The target is the sulfur carrier protein ThiS: MTDTISITLNGERHVLARPTTARDLVSGLVDKDIAVDGTSVDGTRLGIALAVDGEVIRRGKWSDFTLAEGHSVDIVTAVQGG

The starting binder is a nanobody: QVQLVESGGGLVQAGGSLRLSCTASGRTSSIFAMAWFRQAPGKERDRVSAINGVLGLTWYHDSVKGRFTISRDNAKNTVYLQMNSLKPEDTAVYYCAAATGFVGIKLRRYDYWGQGTQVTVSS

Predicted complex (target, then binder):
Amino acid sequence: MTDTISITLNGERHVLARPTTARDLVSGLVDKDIAVDGTSVDGTRLGIALAVDGEVIRRGKWSDFTLAEGHSVDIVTAVQGG
Amino acid sequence: QVQLVESGGGLVQAGGSLRLSCTASGRTSSIFAMAWFRQAPGKERDRVSAINGVLGLTWYHDSVKGRFTISRDNAKNTVYLQMNSLKPEDTAVYYCAAATGFVGIKLRRYDYWGQGTQVTVSS
């Protein structure tokens, strides 16, 4: 049996494997490899802002933030990087 | 588990149009992205187009940009591929694929696949 969590992602319910970090989530959503510091491995600038339960998670902290059951995640693309 | 069922393939003359549909069922709340791949005889399976329902992002292979449009109906768990200005080189088996939060998001891979639908473009 897969151990999973249920989160709200931009207002919709999503089921993820446990554990999934904020870095994992961003990497999957933008379809790019993301370094531990939150930068794109291919050198392109990401225009991503991510908040969990109303608190912004800084790009440098994405790899340290493990998502949990019931988290409300908001993620947006921003134009400033590109 | 997730099941994907494609429809809309067939035979069409060059310059014509087809619309492919792919409907997901099962544990669809785990799906965060869907895509179309194609494989012509003797070729590797290539991604044609993809759509991310969370961010509204779309992606197109350069060979189909301007001719194909991917869209999604979340209420129906269905993605569409509108294929216009078809060419003989578009002839292939087209596969629907889904990336889920179980494996797909962490490994950036599509972990569920349909059985494919044949598209044949004749001159």
């Amino acid at each position: 049996m897969t151990d999973t969590i249920s989160i709200t992602l931009n207002g919709e319910r999503h089921v993820l494997a446990r554990p999934t970090t904020a870095r994992d989530l961003v990497s999957g959503l933008v379809d790019k490899d993301i370094a531990v510091d939150g930068t794109s491995v291919d050198g392109t600038r990401l225009g991503i802002a991510l908040a969990v339960d109303g608190e912004v998670i800084r790009r440098g902290k994405w790899s340290d933030f493990t998502l949990a059951e019931g988290h409300s995640v908001d993620i947006v693309t921003a134009v400033q990087g590109g | 588990q997730v099941q994907l069922v494609e429809s809309g393939g067939g035979l069409v003359q060059a310059g014509g149009s087809l619309r492919l549909s792919c409907t997901a069922s099962g544990r669809t709340s785990s799906i965060f992205a869907m895509a179309w791949f194609r494989q012509a005889p003797g070729k590797e399976r290539d991604r044609v187009s993809a759509i991310n329902g969370v961010l509204g992002l779309t992606w197109y292979h350069d060979s189909v940009k301007g001719r194909f449009t991917i869209s999604r109906d979340n209420a129906k768990n269905t993605v569409y591929l509108q294929m216009n200005s078809l060419k003989p080189e578009d002839t292939a088996v087209y596969y629907c694929a889904a990336a889920t939060g179980f494996v797909g998001i962490k490994l950036r891979r599509y972990d569920y696949w349909g059985q494919g639908t044949q598209v044949t473009v004749s001159s």

The site includes a target strand around V15, a helix carrying L25 and L29, and a charged loop from D31 to D33. The binder's CDR3 loop reaches all three, while CDR1 and CDR2 converge on target L29. All structures and effects on binding described here are computed, not measured, and may be mistaken.

Trial 1 changes the binder's CDR3, with G to L at position 101 and G to P at position 104. G101 shares a backbone hydrogen bond with target A17, while G104 has no steady contact. Predicted affinity is higher, and this becomes the running best. L101 rests against target V15 and L16, and P104 against target D24. Replacing flexible glycines probably adds buried surface and stiffens the loop, though neither change can be credited alone.

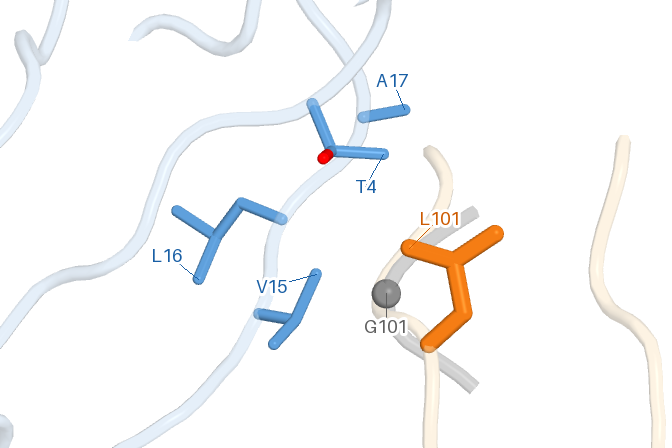
G to L at position 101 is shown with the old residue gray, the new one orange, and target T4, V15, L16 and A17 blue. These views use one predicted model apiece and draw its polar contacts as dashes; some don't hold up in repeat predictions, and the text doesn't count them.

Trial 2 makes A to N at position 99 and K to N at position 106. In the running best, neither CDR3 residue touches the target consistently. The pair is predicted to be advantageous and is carried forward. Neither asparagine makes a lasting contact, so the contacts do not explain the gain.

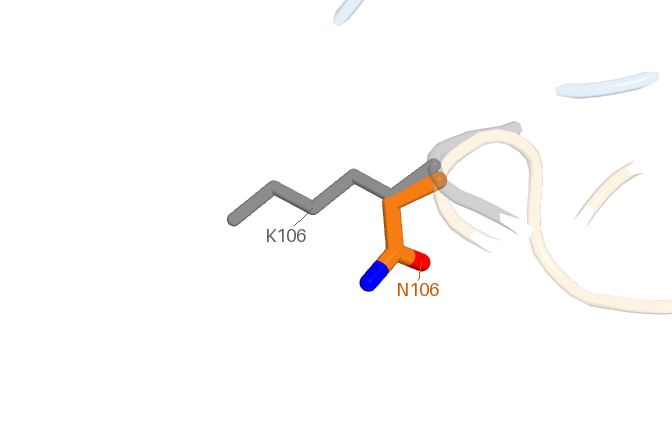
K to N at position 106 is shown, with no target residue near enough to draw.

Trial 3 tries F to Y at position 102 and P to I at position 104. F102 forms backbone hydrogen bonds with target V15 and A17 and nestles among target L16, T20, D24, L25 and G28. P104 meets target D24. Predicted affinity is far lower, and the running best stands. No reliable pose emerges. Tyrosine's hydroxyl may be hard to bury here, or the loop may need proline's rigidity.

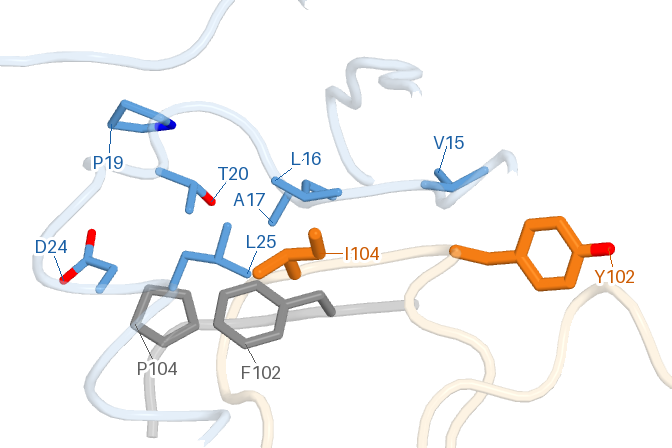
F to Y at position 102 and P to I at position 104 are overlaid on the earlier pose, near target L16, T20, D24 and L25.

Trial 4 combines L to N at position 101 with F to L at position 102. L101 touches target T2, V15 and L16, and F102 spans the target's strand and helix. The modelled interface deteriorates sharply, and both changes are dropped. N101 has no stable contact, while L102 loses the backbone bonds and target T20 and D24. A polar amide probably suits the hydrophobic strand poorly, and leucine seems to fill less space than the ring.

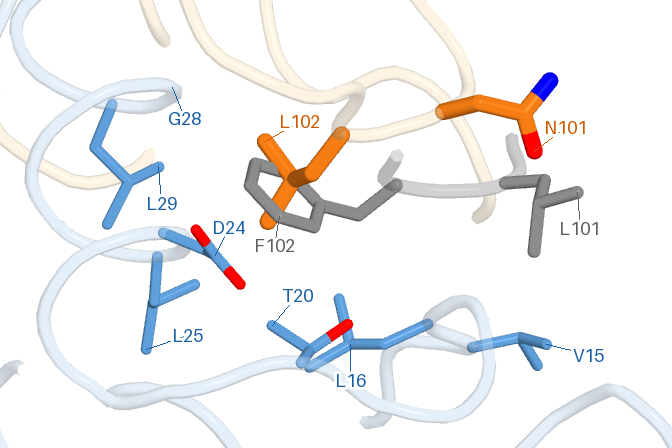
L to N at position 101 and F to L at position 102 appear with target V15, L16, D24 and L25.

Trial 5 introduces V to Y at position 54, in CDR2, and I to Q at position 105. V54 touches target L9 and L29, and I105 lies against target D31 and K32. The pair is predicted to be very damaging and is discarded. Y54 hydrogen-bonds to target H14 but leaves L29, and Q105 holds no steady contact. The new bond apparently cannot repay the lost packing.

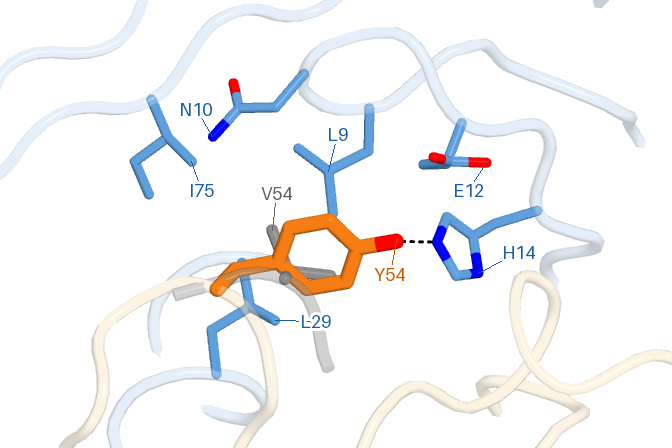
V to Y at position 54 appears with target L9, N10, H14 and L29.

Trial 6 pairs F to Y at position 32, in CDR1, with F to L at position 102. F32 touches target H14, L25 and L29, and F102 also reaches target L25. Predicted affinity falls steeply, so neither is kept. Y32 bonds to the backbone of target V15 but leaves the helix, and L102 loses the backbone bonds. Both phenylalanines may help cover the helix's hydrophobic face.

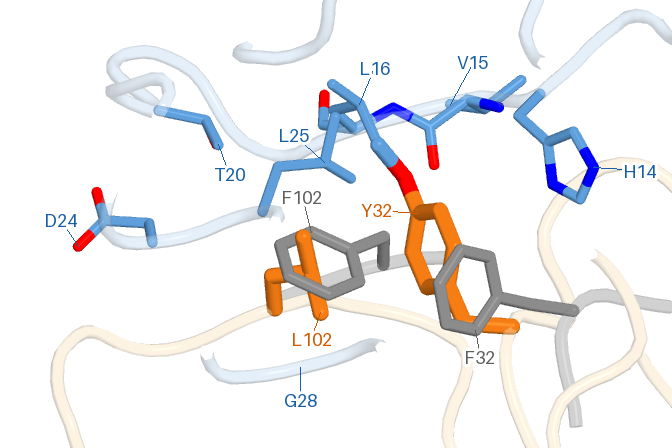
F to Y at position 32 and F to L at position 102 appear with target H14, V15, L16 and L25.

Trial 7 makes N to S at position 52 and L to F at position 101. N52 touches target L29 and hydrogen-bonds to its backbone, while L101 covers target T2, V15 and L16. The running best stays, as the modelled interface deteriorates greatly. F101 reaches target T4 and V15 through A17, but S52 only grazes target L29, and binder R108 loses its salt bridge to target D31. Serine may be too short for asparagine's bond, or the new ring may displace CDR3.

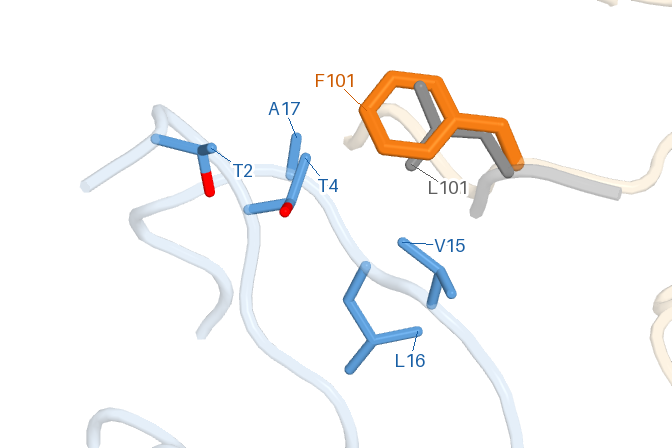
L to F at position 101 appears with target T4, V15, L16 and A17.

Trial 8 tests F to L at position 32 and L to I at position 57. F32 sits against target H14, L25 and L29, and L57 against target V30 and T77. Predicted affinity is much lower, and the pair is set aside. L32 keeps only target H14, and I57 has no lasting contact. Size and branching seem to matter even among hydrophobic residues.

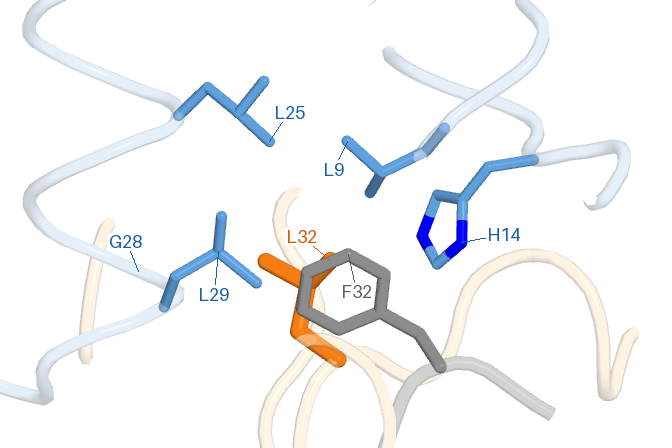
F to L at position 32 appears with target H14, L25 and L29.

Trial 9 changes S to L at position 30 and I to L at position 31, where the original CDR1 residues only brush target H14. This is predicted to be highly damaging and is not retained. Both leucines remain peripheral, but binder N52 loses its packing against target L29, and binder I105 leaves target D31 and K32. The harm may therefore be indirect.

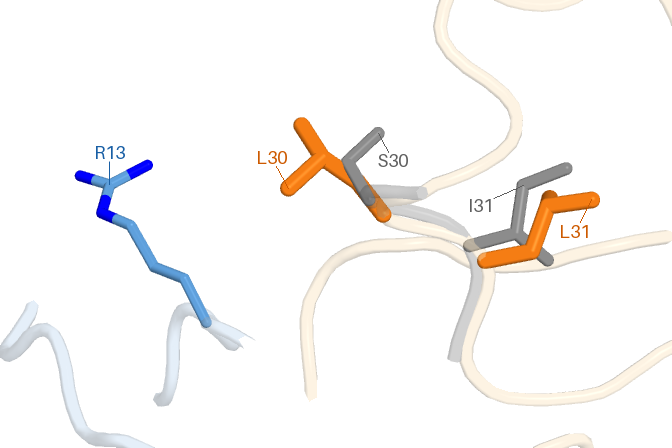
S to L at position 30 and I to L at position 31 appear with target R13.

Trial 10 brings S to K at position 29 and V to I at position 54. S29 skims target E12, R13 and H14, while V54 contacts target L9 and L29. The modelled interface improves, giving a new running best. I54 keeps valine's contacts and adds target H14, whereas K29 hardly touches the target. The extra carbon at position 54 plausibly improves the fit, though lysine near target E12 may also help.

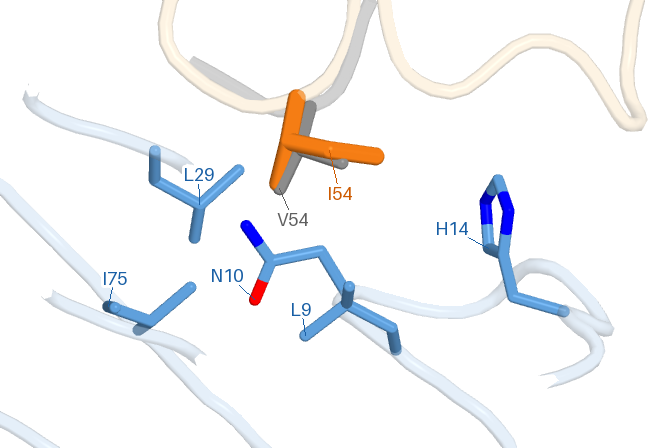
V to I at position 54 appears with target L9, H14 and L29.

Trial 11 joins F to L at position 102 with I to R at position 105. F102 lies between the target's strand and helix, and I105 against target D31 and K32. Predicted affinity drops far below the running best, which stays. L102 packs only against target L16 and L25, R105 finds no steady partner, and binder R108 loses its salt bridge. Adding positive charge near an acidic loop need not create an ion pair.

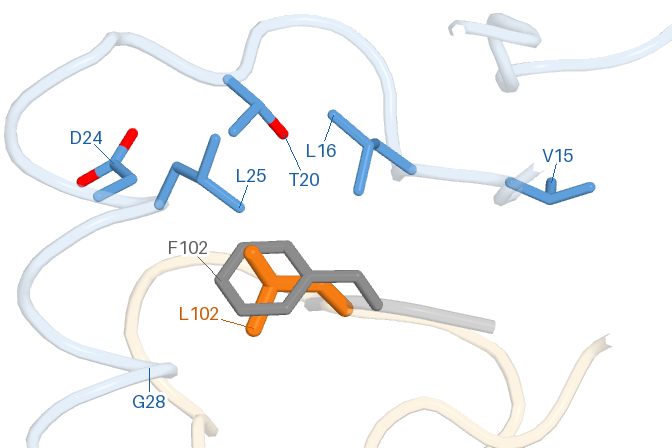
F to L at position 102 appears with target V15, L16, D24 and L25.

Trial 12 applies L to S at position 57 and F to L at position 102. L57 touches target V30 and T77, and F102's partners include target T20 and D24. The changes are predicted to be severely damaging and are left behind. S57 makes only glancing contact. L102 keeps the backbone bonds this time but loses target T20 and D24, suggesting that those bonds cannot replace side-chain packing.

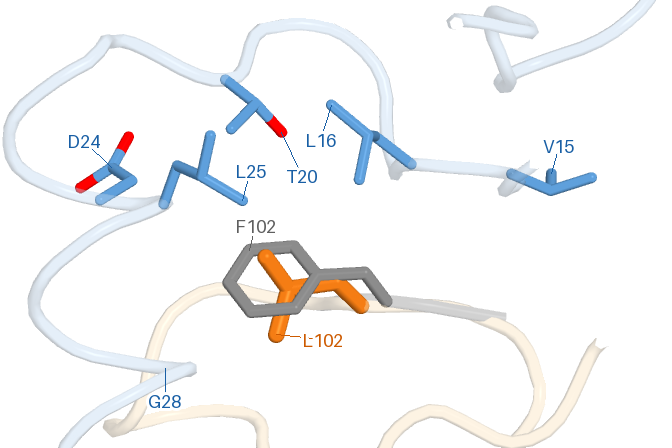
F to L at position 102 appears with target L16, T20, D24 and G28.

Trial 13 takes L to S at position 57 with V to G at position 103. L57 rests on target V30 and T77, while V103 just brushes target A17. The modelled interface deteriorates markedly, leaving the running best unchanged. S57 again gives up leucine's packing, and G103 stays marginal. Glycine may also loosen CDR3, since binder I105 loses target K32.

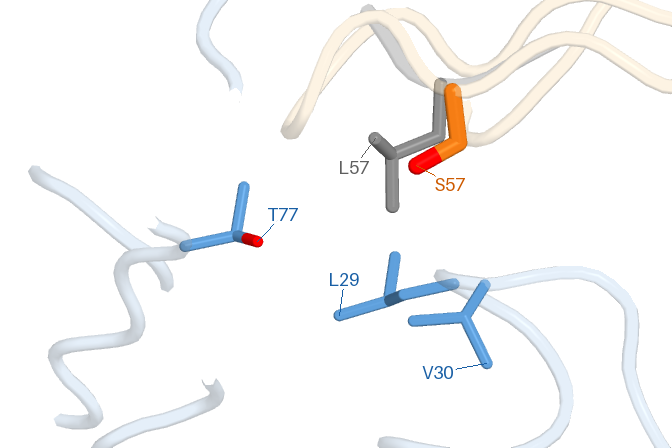
L to S at position 57 appears with target L29, V30 and T77.

Trial 14 combines N to S at position 52 with F to L at position 102. Both original residues bond to the target's backbone, N52 at L29 and F102 at V15 and A17. Predicted affinity is far lower, and the variant is dropped. It cannot be placed with confidence, perhaps because two anchors weaken together.

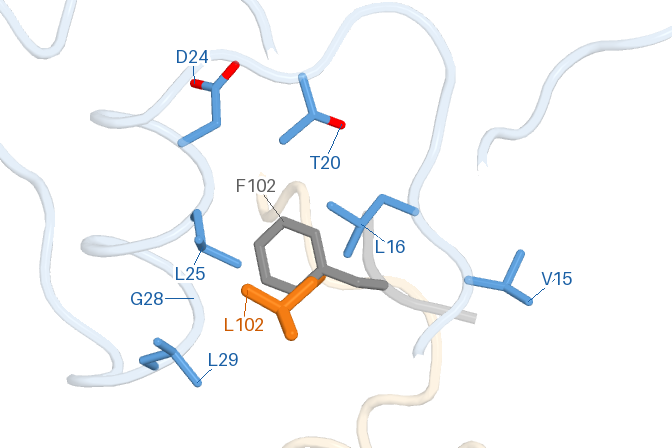
F to L at position 102 appears with target V15, L16, L25 and L29.

Trial 15 makes N to S at position 52 and V to G at position 103. N52 bonds to target L29, and V103 grazes target A17. The pair is predicted to be strongly damaging and is not adopted. With no dependable pose, a lost bond and a looser loop are only possible explanations.

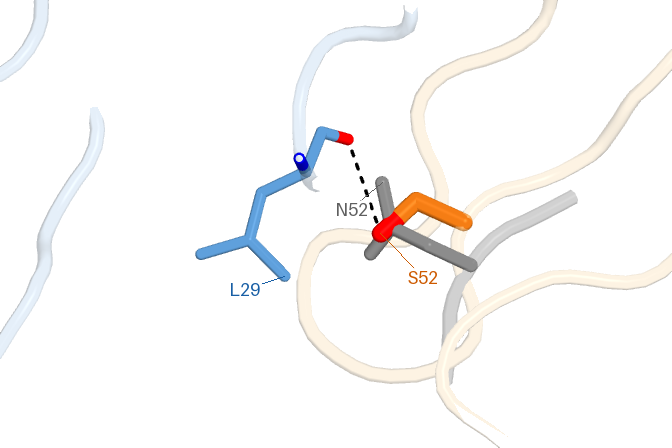
N to S at position 52 appears with target L29.

Trial 16 changes F to L at position 102 and V to G at position 103. F102 bridges the target's strand and helix, while V103 skims target A17. A large fall in predicted affinity leaves the running best in place. L102 retains target L16 and the bond to A17 but loses the helix. A smaller side chain beside a flexible glycine probably seats poorly.

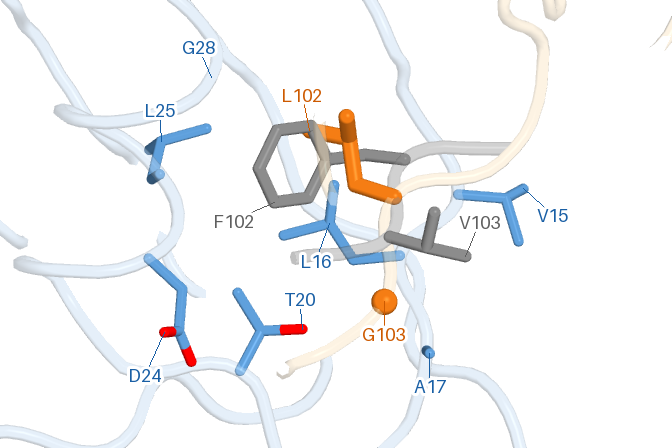
F to L at position 102 and V to G at position 103 appear with target L16, A17, D24 and L25.

Trial 17 tries I to V at position 54 and L to N at position 101. I54 touches target L9, H14 and L29, and L101 covers target V15 and L16. The modelled interface deteriorates substantially, and neither change is kept. V54 trades target H14 for N10, and N101 holds only target V15. Reduced hydrophobic coverage is the likely cost.

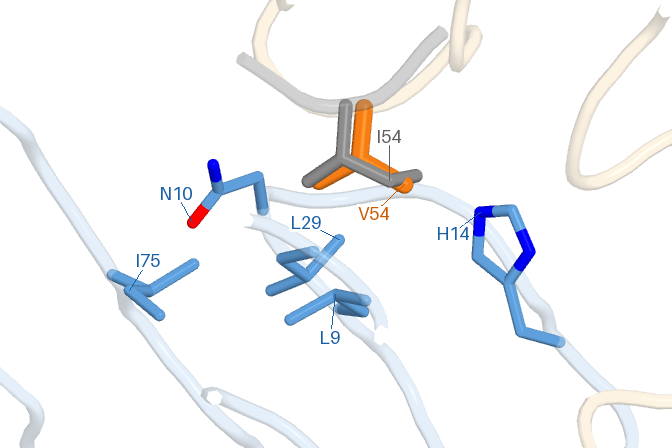
I to V at position 54 appears with target L9, N10, H14 and L29.

The overall best comes from trial 10 and carries K29, I54, N99, L101, P104 and N106, with predicted affinity far higher than at the start: QVQLVESGGGLVQAGGSLRLSCTASGRTKSIFAMAWFRQAPGKERDRVSAINGILGLTWYHDSVKGRFTISRDNAKNTVYLQMNSLKPEDTAVYYCAANTLFVPINLRRYDYWGQGTQVTVSS

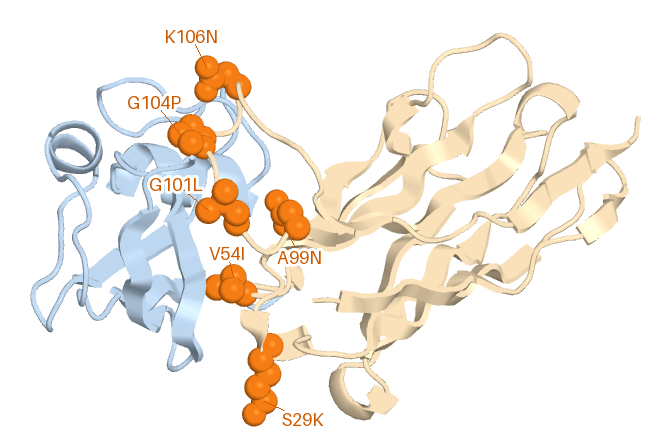
The final complex shows the target in pale blue and the binder in pale orange, with changed side chains as orange spheres.

Against ThiS, the predictions favor a CDR3 with phenylalanine at position 102, packed between the target's strand and helix and backbone-bonded to target V15 and A17. Around it, they favor leucine at 101 over target V15 and L16, proline at 104 against target D24, and isoleucine at 105 along the charged loop, where binder R47 and R108 pair with target D31. In the other binder loops, they favor phenylalanine at 32, asparagine at 52 for the backbone of target L29, and aliphatic side chains of the fitting shape, isoleucine at 54 and leucine at 57.

Because the changes came in pairs, each single preference is an inference. The predictions broadly disfavor shrinking or hydroxylating the binder's contacting phenylalanines, shortening N52, trading hydrophobic packing for polar groups, putting leucines at 30 and 31, and placing glycine at 103.